User: The target is the single-stranded DNA-binding protein from Holdemanella porci.

Target sequence: MINRVILVGRLTKNPEIRKTPNGASICKFTLAVSRKVKAQGQPDADFISCVAWNKTADLMYQYLKKGSLIGIDGRLQTGKFTNNNGETIYTCDVMVESLQFLDKKEEAQNNDVNQEREMSYSEGGYPQW

Starting binder sequence: SSEEEEDEEYEEWFQEMWALLEGMLEDGDGMSPQERAEVKEMMEMMMAEYEAFKAKRAARKAQ

Here is the predicted structure of the unmutated complex.
Amino acid sequence: MINRVILVGRLTKNPEIRKTPNGASICKFTLAVSRKVKAQGQPDADFISCVAWNKTADLMYQYLKKGSLIGIDGRLQTGKFTNNNGETIYTCDVMVESLQFLDKKEEAQNNDVNQEREMSYSEGGYPQW
Amino acid sequence: SSEEEEDEEYEEWFQEMWALLEGMLEDGDGMSPQERAEVKEMMEMMMAEYEAFKAKRAARKAQ
């Protein structure tokens, strides 16, 4: 059945990663997705729980930080757990399948508007994404 | 305190991550045997970390 989520947003925190001894990696993160129309009494963004595995998780940890702008393509995964009071808590996460880095270098002026910076990543090929 | 905030953040993270991984094992269509093993390994490692976290937290409270 169709299950697809496409989002553009910014990381709310620096990525944190977990790795197993056999090399599996996971990164759970929250994406802030700005709302087009602001509603009174509501936040300006939606905060979407996401998870990435293996190569994608590694790239996030290596290249991204709080505030980084990314595009993701994935699917929803629901879950649930029972809390200490016996209540069922339902969860919903975006399982990332593709990630695209959307930041320009730095915003406004950490000041690498010249060609130097772009030339530096051409020496070994693409950025890791 | 900042220590309490970190503990609460970790607890929340753990509960949410555990629910995600359990859901993948129960409802994850199309996972290969290797992918299932990776999820199980992650869960085992996370549970060991969580048990250690709880023990350290209890020791700090007991002082």

Expert: All structures and binding changes here are computed predictions, not measurements.

User: The first mutant changes the binder's Q to D at position 15, L to Q at 20 and E to D at 38. On the target, Q15 touches F81, L20 rests against V51, Q77 and D93, and E38 touches A24 and hydrogen-bonds to N54. How does it compare with the starting design?

Expert: It is predicted to bind far worse, with no reliable placement on the target. Any of the changes could be responsible, and the starting design remains the running best.

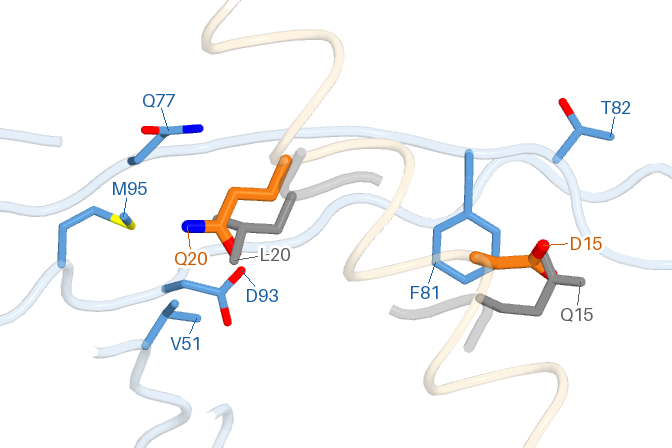
Binder changes L to Q at 20 and Q to D at 15 near target V51, Q77, F81 and D93, with old side chains gray, new ones orange and target residues blue. The close-ups each come from a single predicted structure, whose polar contacts are dashed; the discussion ignores those that don't recur across predictions.

User: Binder E41, in the second helix, touches and hydrogen-bonds to the target's T20 and N22. Does E to Y at position 41 disrupt association?

Expert: Yes, severely, according to the prediction, which finds no convincing pose. A bulky, rigid ring may fit poorly beside this target loop.

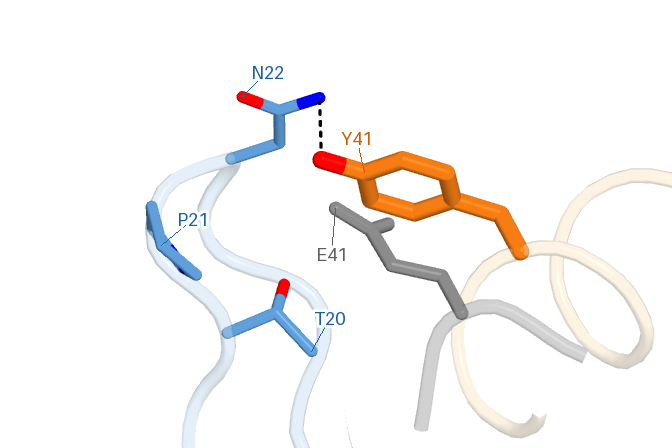
E to Y at binder position 41, beside target T20, P21 and N22.

User: Is the interaction likely to be reinforced by L to T at position 20, where the first helix's leucine meets target V51, Q77 and D93?

Expert: Yes, likely reinforced. Threonine keeps the V51 contact and hydrogen-bonds to target D93, while its backbone bonds to target Q77. A small side chain with both a methyl and a hydroxyl seems to suit this partly polar patch of strands. This becomes the running best.

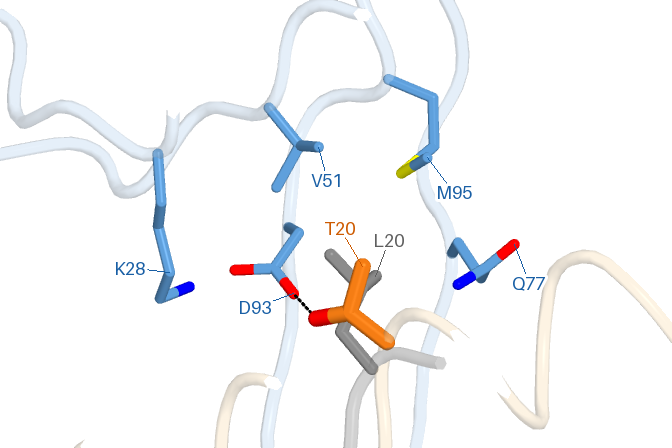
L to T at binder position 20, among target K28, V51, Q77, D93 and M95.

User: Binder Q15 touches target F81, and binder M42 lies against target R18, T20, S25, I26 and W53. Which way, if any, would Q to Y at 15 with M to F at 42 move binding?

Expert: Sharply downward in the prediction, with no dependable pose. Flexible methionine may fit that crowded site better than a ring, though the tyrosine could also be at fault.

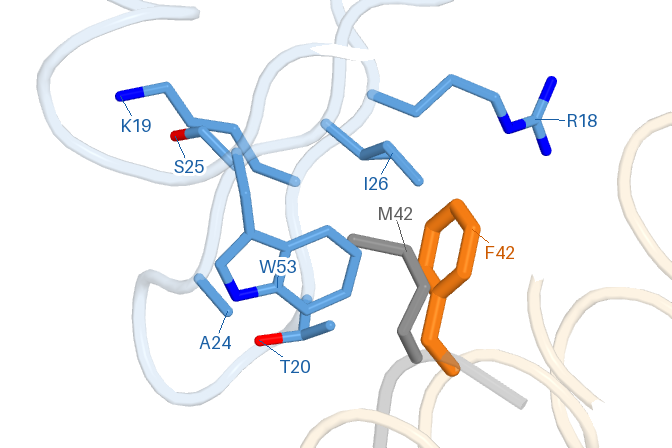
M to F at binder position 42, with target R18, T20, S25, I26 and W53.

User: Next come W to Y at 13 and T to A at 20. The tryptophan lies against target R18, and the threonine meets target V51, Q77 and D93. Claim: this mutant and the running best bind about equally. True or false?

Expert: False; it is predicted to bind far worse, and its position is unresolved. Alanine lacks the hydroxyl that bonds to D93, and tyrosine offers the arginine a smaller ring. Either loss could matter.

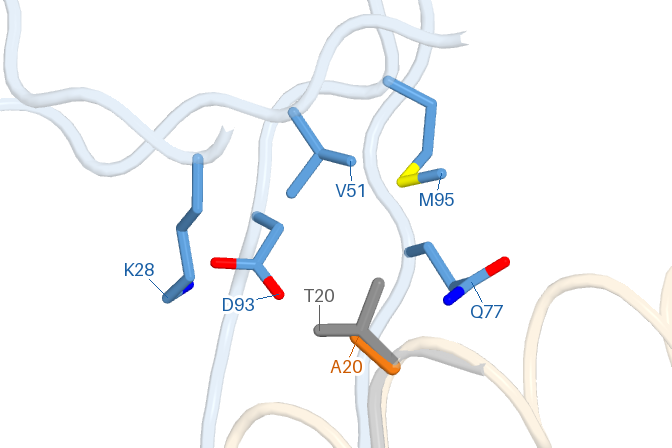
T to A at binder position 20, overlaid on the earlier pose near target V51, Q77 and D93.

User: How do Q to I at 15, G to A at 23 and E to A at 41 change affinity? On the target, Q15 touches F81, G23 grazes Q77, and E41 bonds to T20 and N22.

Expert: They probably lower it greatly. No credible complex emerges, so contacts cannot single out a cause.

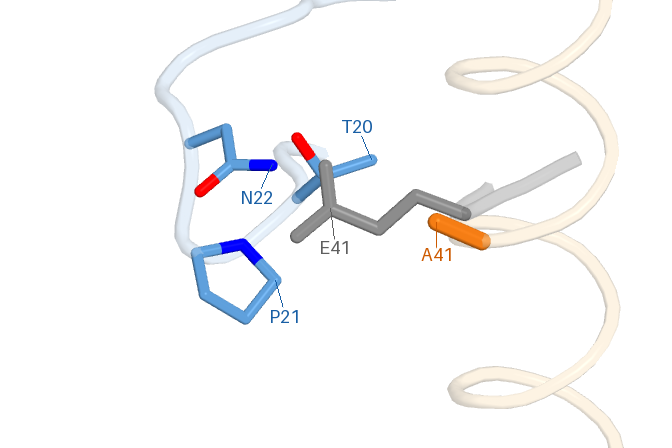
E to A at binder position 41, beside target T20, P21 and N22.

User: Binder E16 touches target F81, binder A19 brushes target K80 and T91, and binder E49 forms a salt bridge with target R18. Following E to D at 16, A to M at 19 and E to R at 49, how does binding compare with the running best?

Expert: It is predicted to be far worse, without a settled pose. Arginine would replace the salt bridge with like charges, and methionine might crowd the target's strands, but neither effect is isolated.

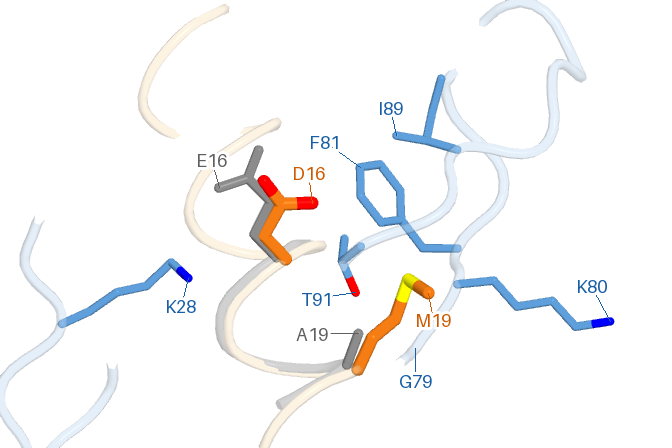
A to M at 19 and E to D at 16 in the binder, overlaid on the earlier pose near target K28, K80, F81 and T91.

User: Do E to Q at 38, E to V at 41 and M to S at 42 disrupt association? On the target, E38 meets A24 and N54, E41 meets T20 and N22, and M42 spans R18, T20, S25, I26 and W53.

Expert: Yes, heavy disruption is predicted, and the binder has no clear placement. Serine is probably too small to fill the methionine's space, although the other changes may contribute.

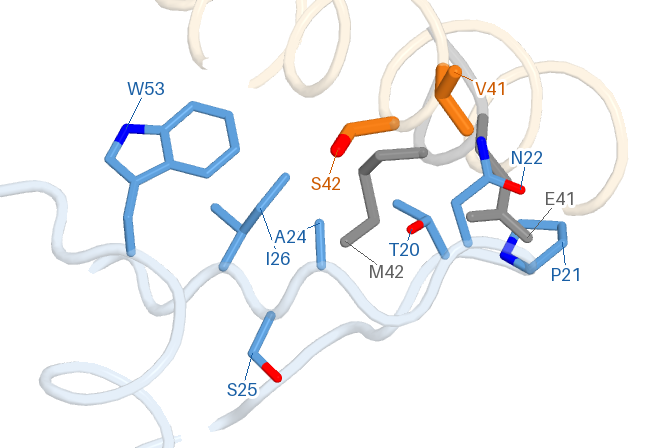
M to S at 42 and E to V at 41 in the binder, near target T20, N22, I26 and W53.

User: Binder L21 rests on target W53. Is L to K at position 21 likely to reinforce the interaction?

Expert: No, it is likely to undermine it badly, and no trustworthy pose appears. Burying a charge against this hydrophobic patch is probably costly.

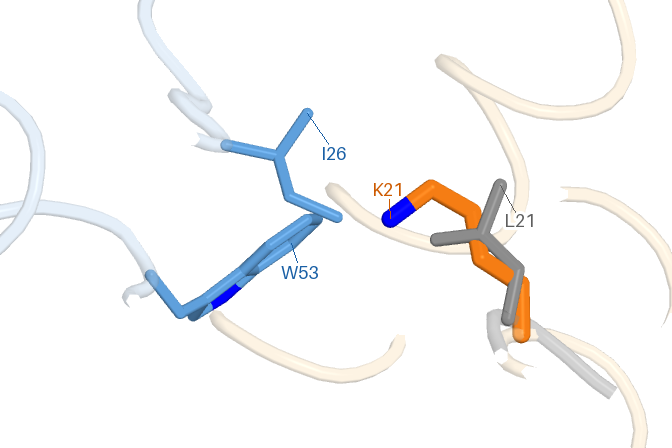
L to K at binder position 21, overlaid on the earlier pose beside target I26 and W53.

User: In what direction would W to M at 18, E to L at 41 and Y to F at 50 move binding? Binder W18 and Y50 have no persistent target contact, while E41 bonds to target T20 and N22.

Expert: Upward, in the prediction. Binder M18 reaches target F81, L41 rests on target T20, and F50 still has no lasting contact. Binder F14 also meets F81, and Q15 touches target I89 and hydrogen-bonds to target N83.

The glutamate's hydrogen bonds disappear, as do those from binder position 20 to target Q77 and binder E38 to target N54, and binder E16 leaves F81. Added hydrophobic packing may outweigh these losses, though no change earns the credit alone. All three carry forward in the running best.

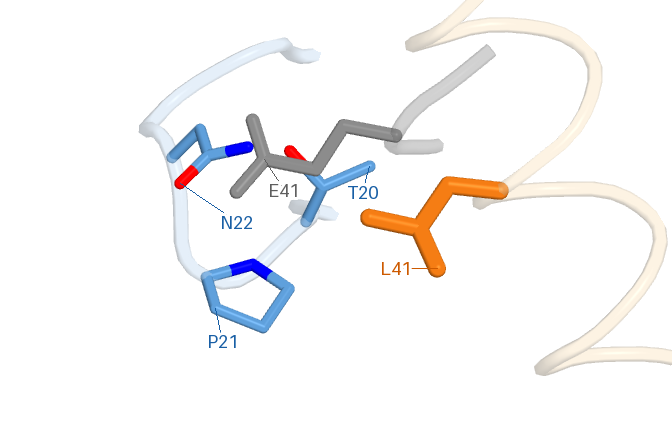
E to L at binder position 41, beside target T20, P21 and N22.

User: Binder W13 touches target R18. Binder E38 now bonds to target T20 and N22 and touches target A24 and W53. Claim: W to F at 13 with E to R at 38 leaves binding about equal. True or false?

Expert: False; predicted binding is far worse, with no reliable pose. The smaller ring or the long, positive arginine could be responsible.

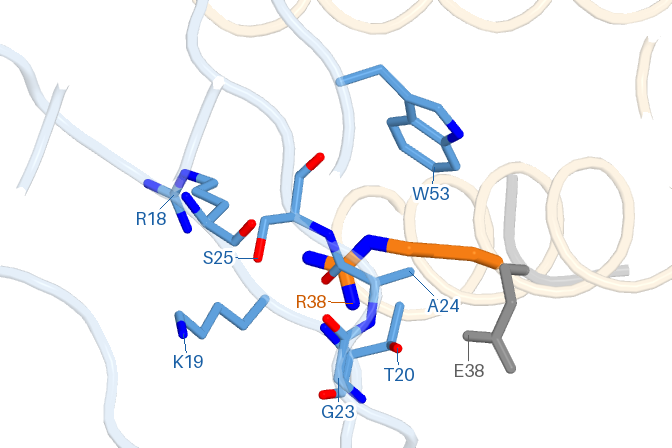
E to R at binder position 38, overlaid on the earlier pose near target T20, A24 and W53.

User: How does M to I at position 18, which touches target F81, change affinity?

Expert: It probably lowers it. Isoleucine still touches F81, but binder F14 no longer does. Hydrogen bonds from binder T20 to target K28 and binder E38 to target T20 also go, although binder L21 and M42 gain contact with target W53. Branching near the backbone may shift how the helix sits, so methionine stays.

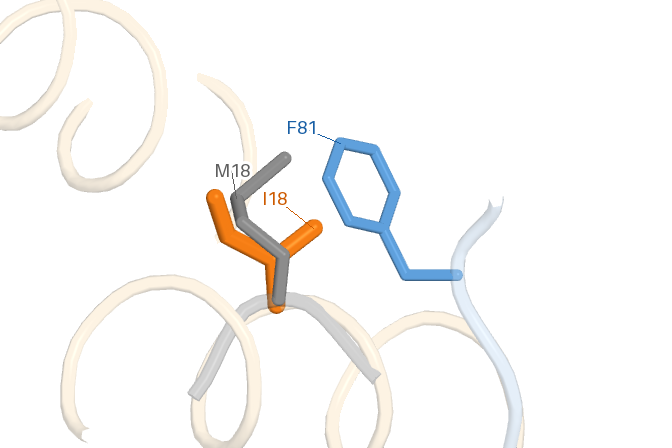
M to I at binder position 18, beside target F81.

User: Binder Q15 touches target F81 and I89 and bonds to target N83, while binder G23 skims target Q77, T78 and G79. Following Q to F at 15 and G to M at 23, how does the mutant compare with the running best?

Expert: It is predicted to bind far worse. Both new side chains lie against those same target residues, but the N83 hydrogen bond is gone, binder F14 leaves F81, and binder E38 leaves target W53. The lost bond or added bulk may cost more than the new packing returns.

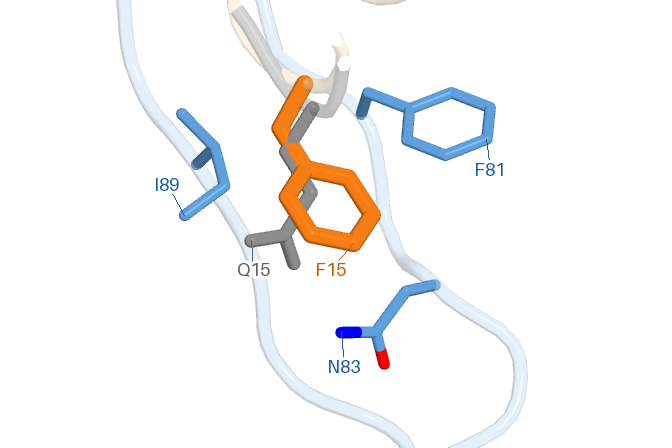
Q to F at binder position 15, with target F81, N83 and I89.

User: Do E to R at 22, E to L at 38 and E to S at 49 disrupt association? On the target, E22 grazes K80 and F81, E38 bonds to T20 and N22, and E49 pairs with R18.

Expert: Yes, severe disruption is predicted, leaving no convincing pose. Removing these acids and adding an arginine may be unfavorable opposite the target's K80 and R18, but the individual effects are unknown.

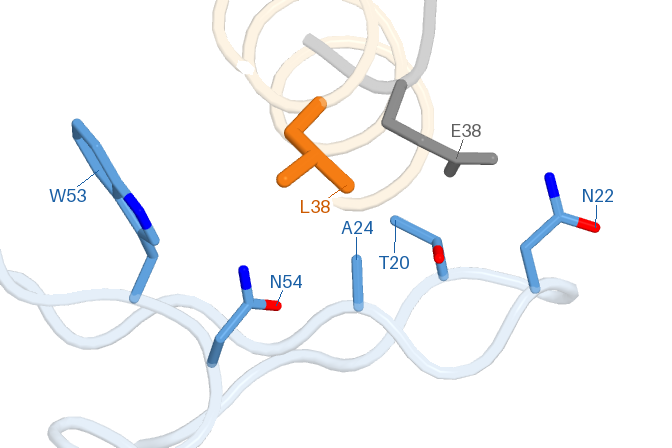
E to L at binder position 38, near target T20, N22, A24, W53 and N54.

User: Are M to F at 17, M to S at 18 and E to K at 35 likely to reinforce the interaction? On the target, M17 rests on I26 and K28, M18 touches F81, and E35 brushes W53 and N54.

Expert: No, they likely undermine it greatly. Binder F17 keeps the old contacts and adds target R18, and binder K35 reaches W53. However, binder S18, F14 and Q15 all lack contact with F81, and Q15 loses its bond to target N83. Unravelling that cluster is a plausible cause.

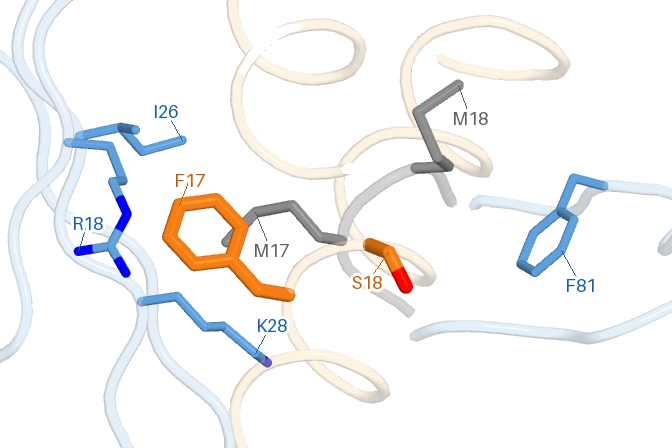
M to F at 17 and M to S at 18 in the binder, with target R18, I26, K28 and F81.

User: Binder M18 touches target F81, and binder A19 sits against target K80, F81 and T91. Which way would M to F at 18 with A to H at 19 move binding?

Expert: Steeply downward, by prediction, with no dependable placement. Either ring may be too bulky where the helix approaches these strands.

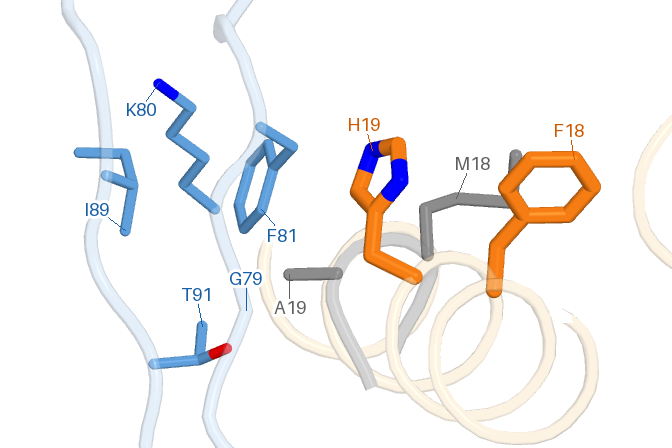
A to H at 19 and M to F at 18 in the binder, near target K80, F81 and T91.

User: Binder D27 grazes target Q77, while binder E38 bonds to target T20 and N22 and touches target A24 and W53. Claim: D to N at 27 with E to D at 38 leaves binding about equal. True or false?

Expert: False; the mutant is predicted to bind better. Binder N27 only brushes target Q77 and T78, and D38 keeps just the A24 contact, but binder M42 gains target S25 and W53. The shorter acid may let the methionine settle in, though the asparagine could contribute. Both changes join the running best. Aspartate at 38 also appears in the first mutant, so its effect may depend on its companions.

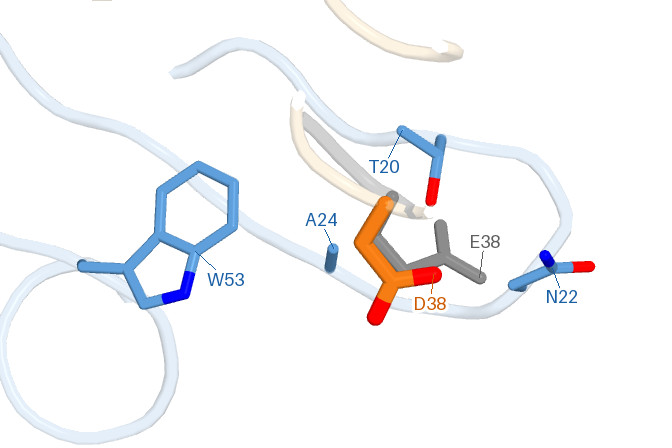
E to D at binder position 38, near target T20, N22, A24 and W53.

User: How does A to S at position 19, which sits against target K80 and T91, change affinity?

Expert: It probably lowers it greatly. Serine hydrogen-bonds to the K80 backbone and touches target F81, but binder F14 leaves F81, and binder Q15 loses target N83 and I89. The new bond may hold the helix in a less favorable position.

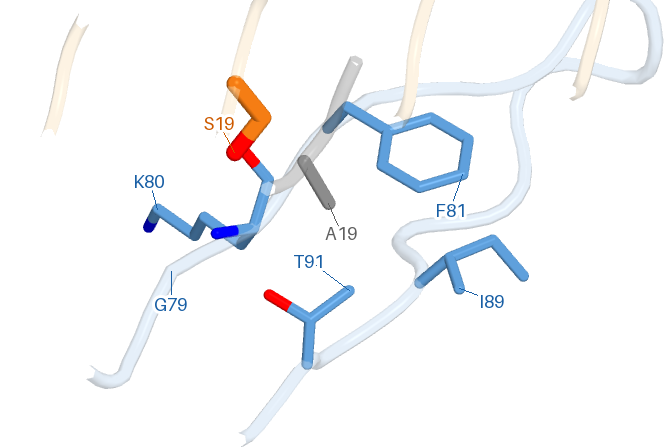
A to S at binder position 19, with target K80, F81, I89 and T91.

User: Which design is best overall, and what does this target want?

Expert: The best carries W to M at 18, L to T at 20, D to N at 27, E to D at 38, E to L at 41 and Y to F at 50. It is predicted to bind far better than the start, with a confidently modelled interface.

Final sequence: SSEEEEDEEYEEWFQEMMATLEGMLENGDGMSPQERADVKLMMEMMMAEFEAFKAKRAARKAQ

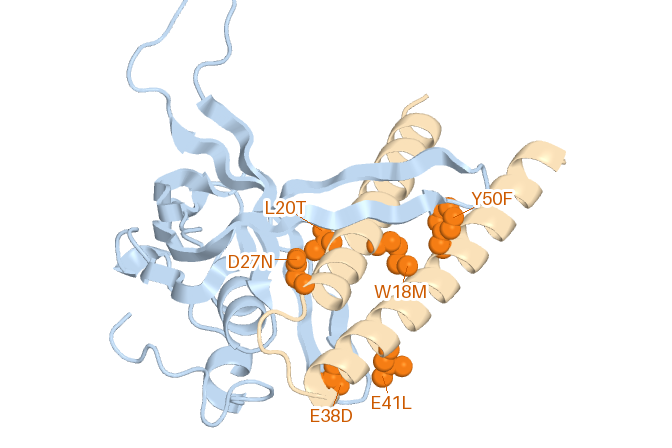
The final complex, with the target pale blue, the binder pale orange and side chains that differ from the start as orange spheres.

On the first helix, the predictions favor enclosing target F81 with binder F14, Q15 and a flexible M18, with Q15 also bonding to target N83. They favor a small, nonpolar alanine at 19 and a threonine at 20 that bonds to target K28 and D93. Hydrophobic binder M17, L21 and M24 cover target I26, W53 and M95.

On the second helix, they favor flexible methionine at 42 against target I26 and W53, leucine at 41 against target T20, and a short acid at 38. Binder W13 and E49 flank target R18 with a large ring and a negative charge. Several of these preferences rest on combined changes and remain tentative.

The clearest things to avoid are a positive charge at 21, tyrosine at 41, isoleucine at 18 and serine at 19. More broadly, the predictions disfavor gaining a contact at the expense of the cluster around target F81.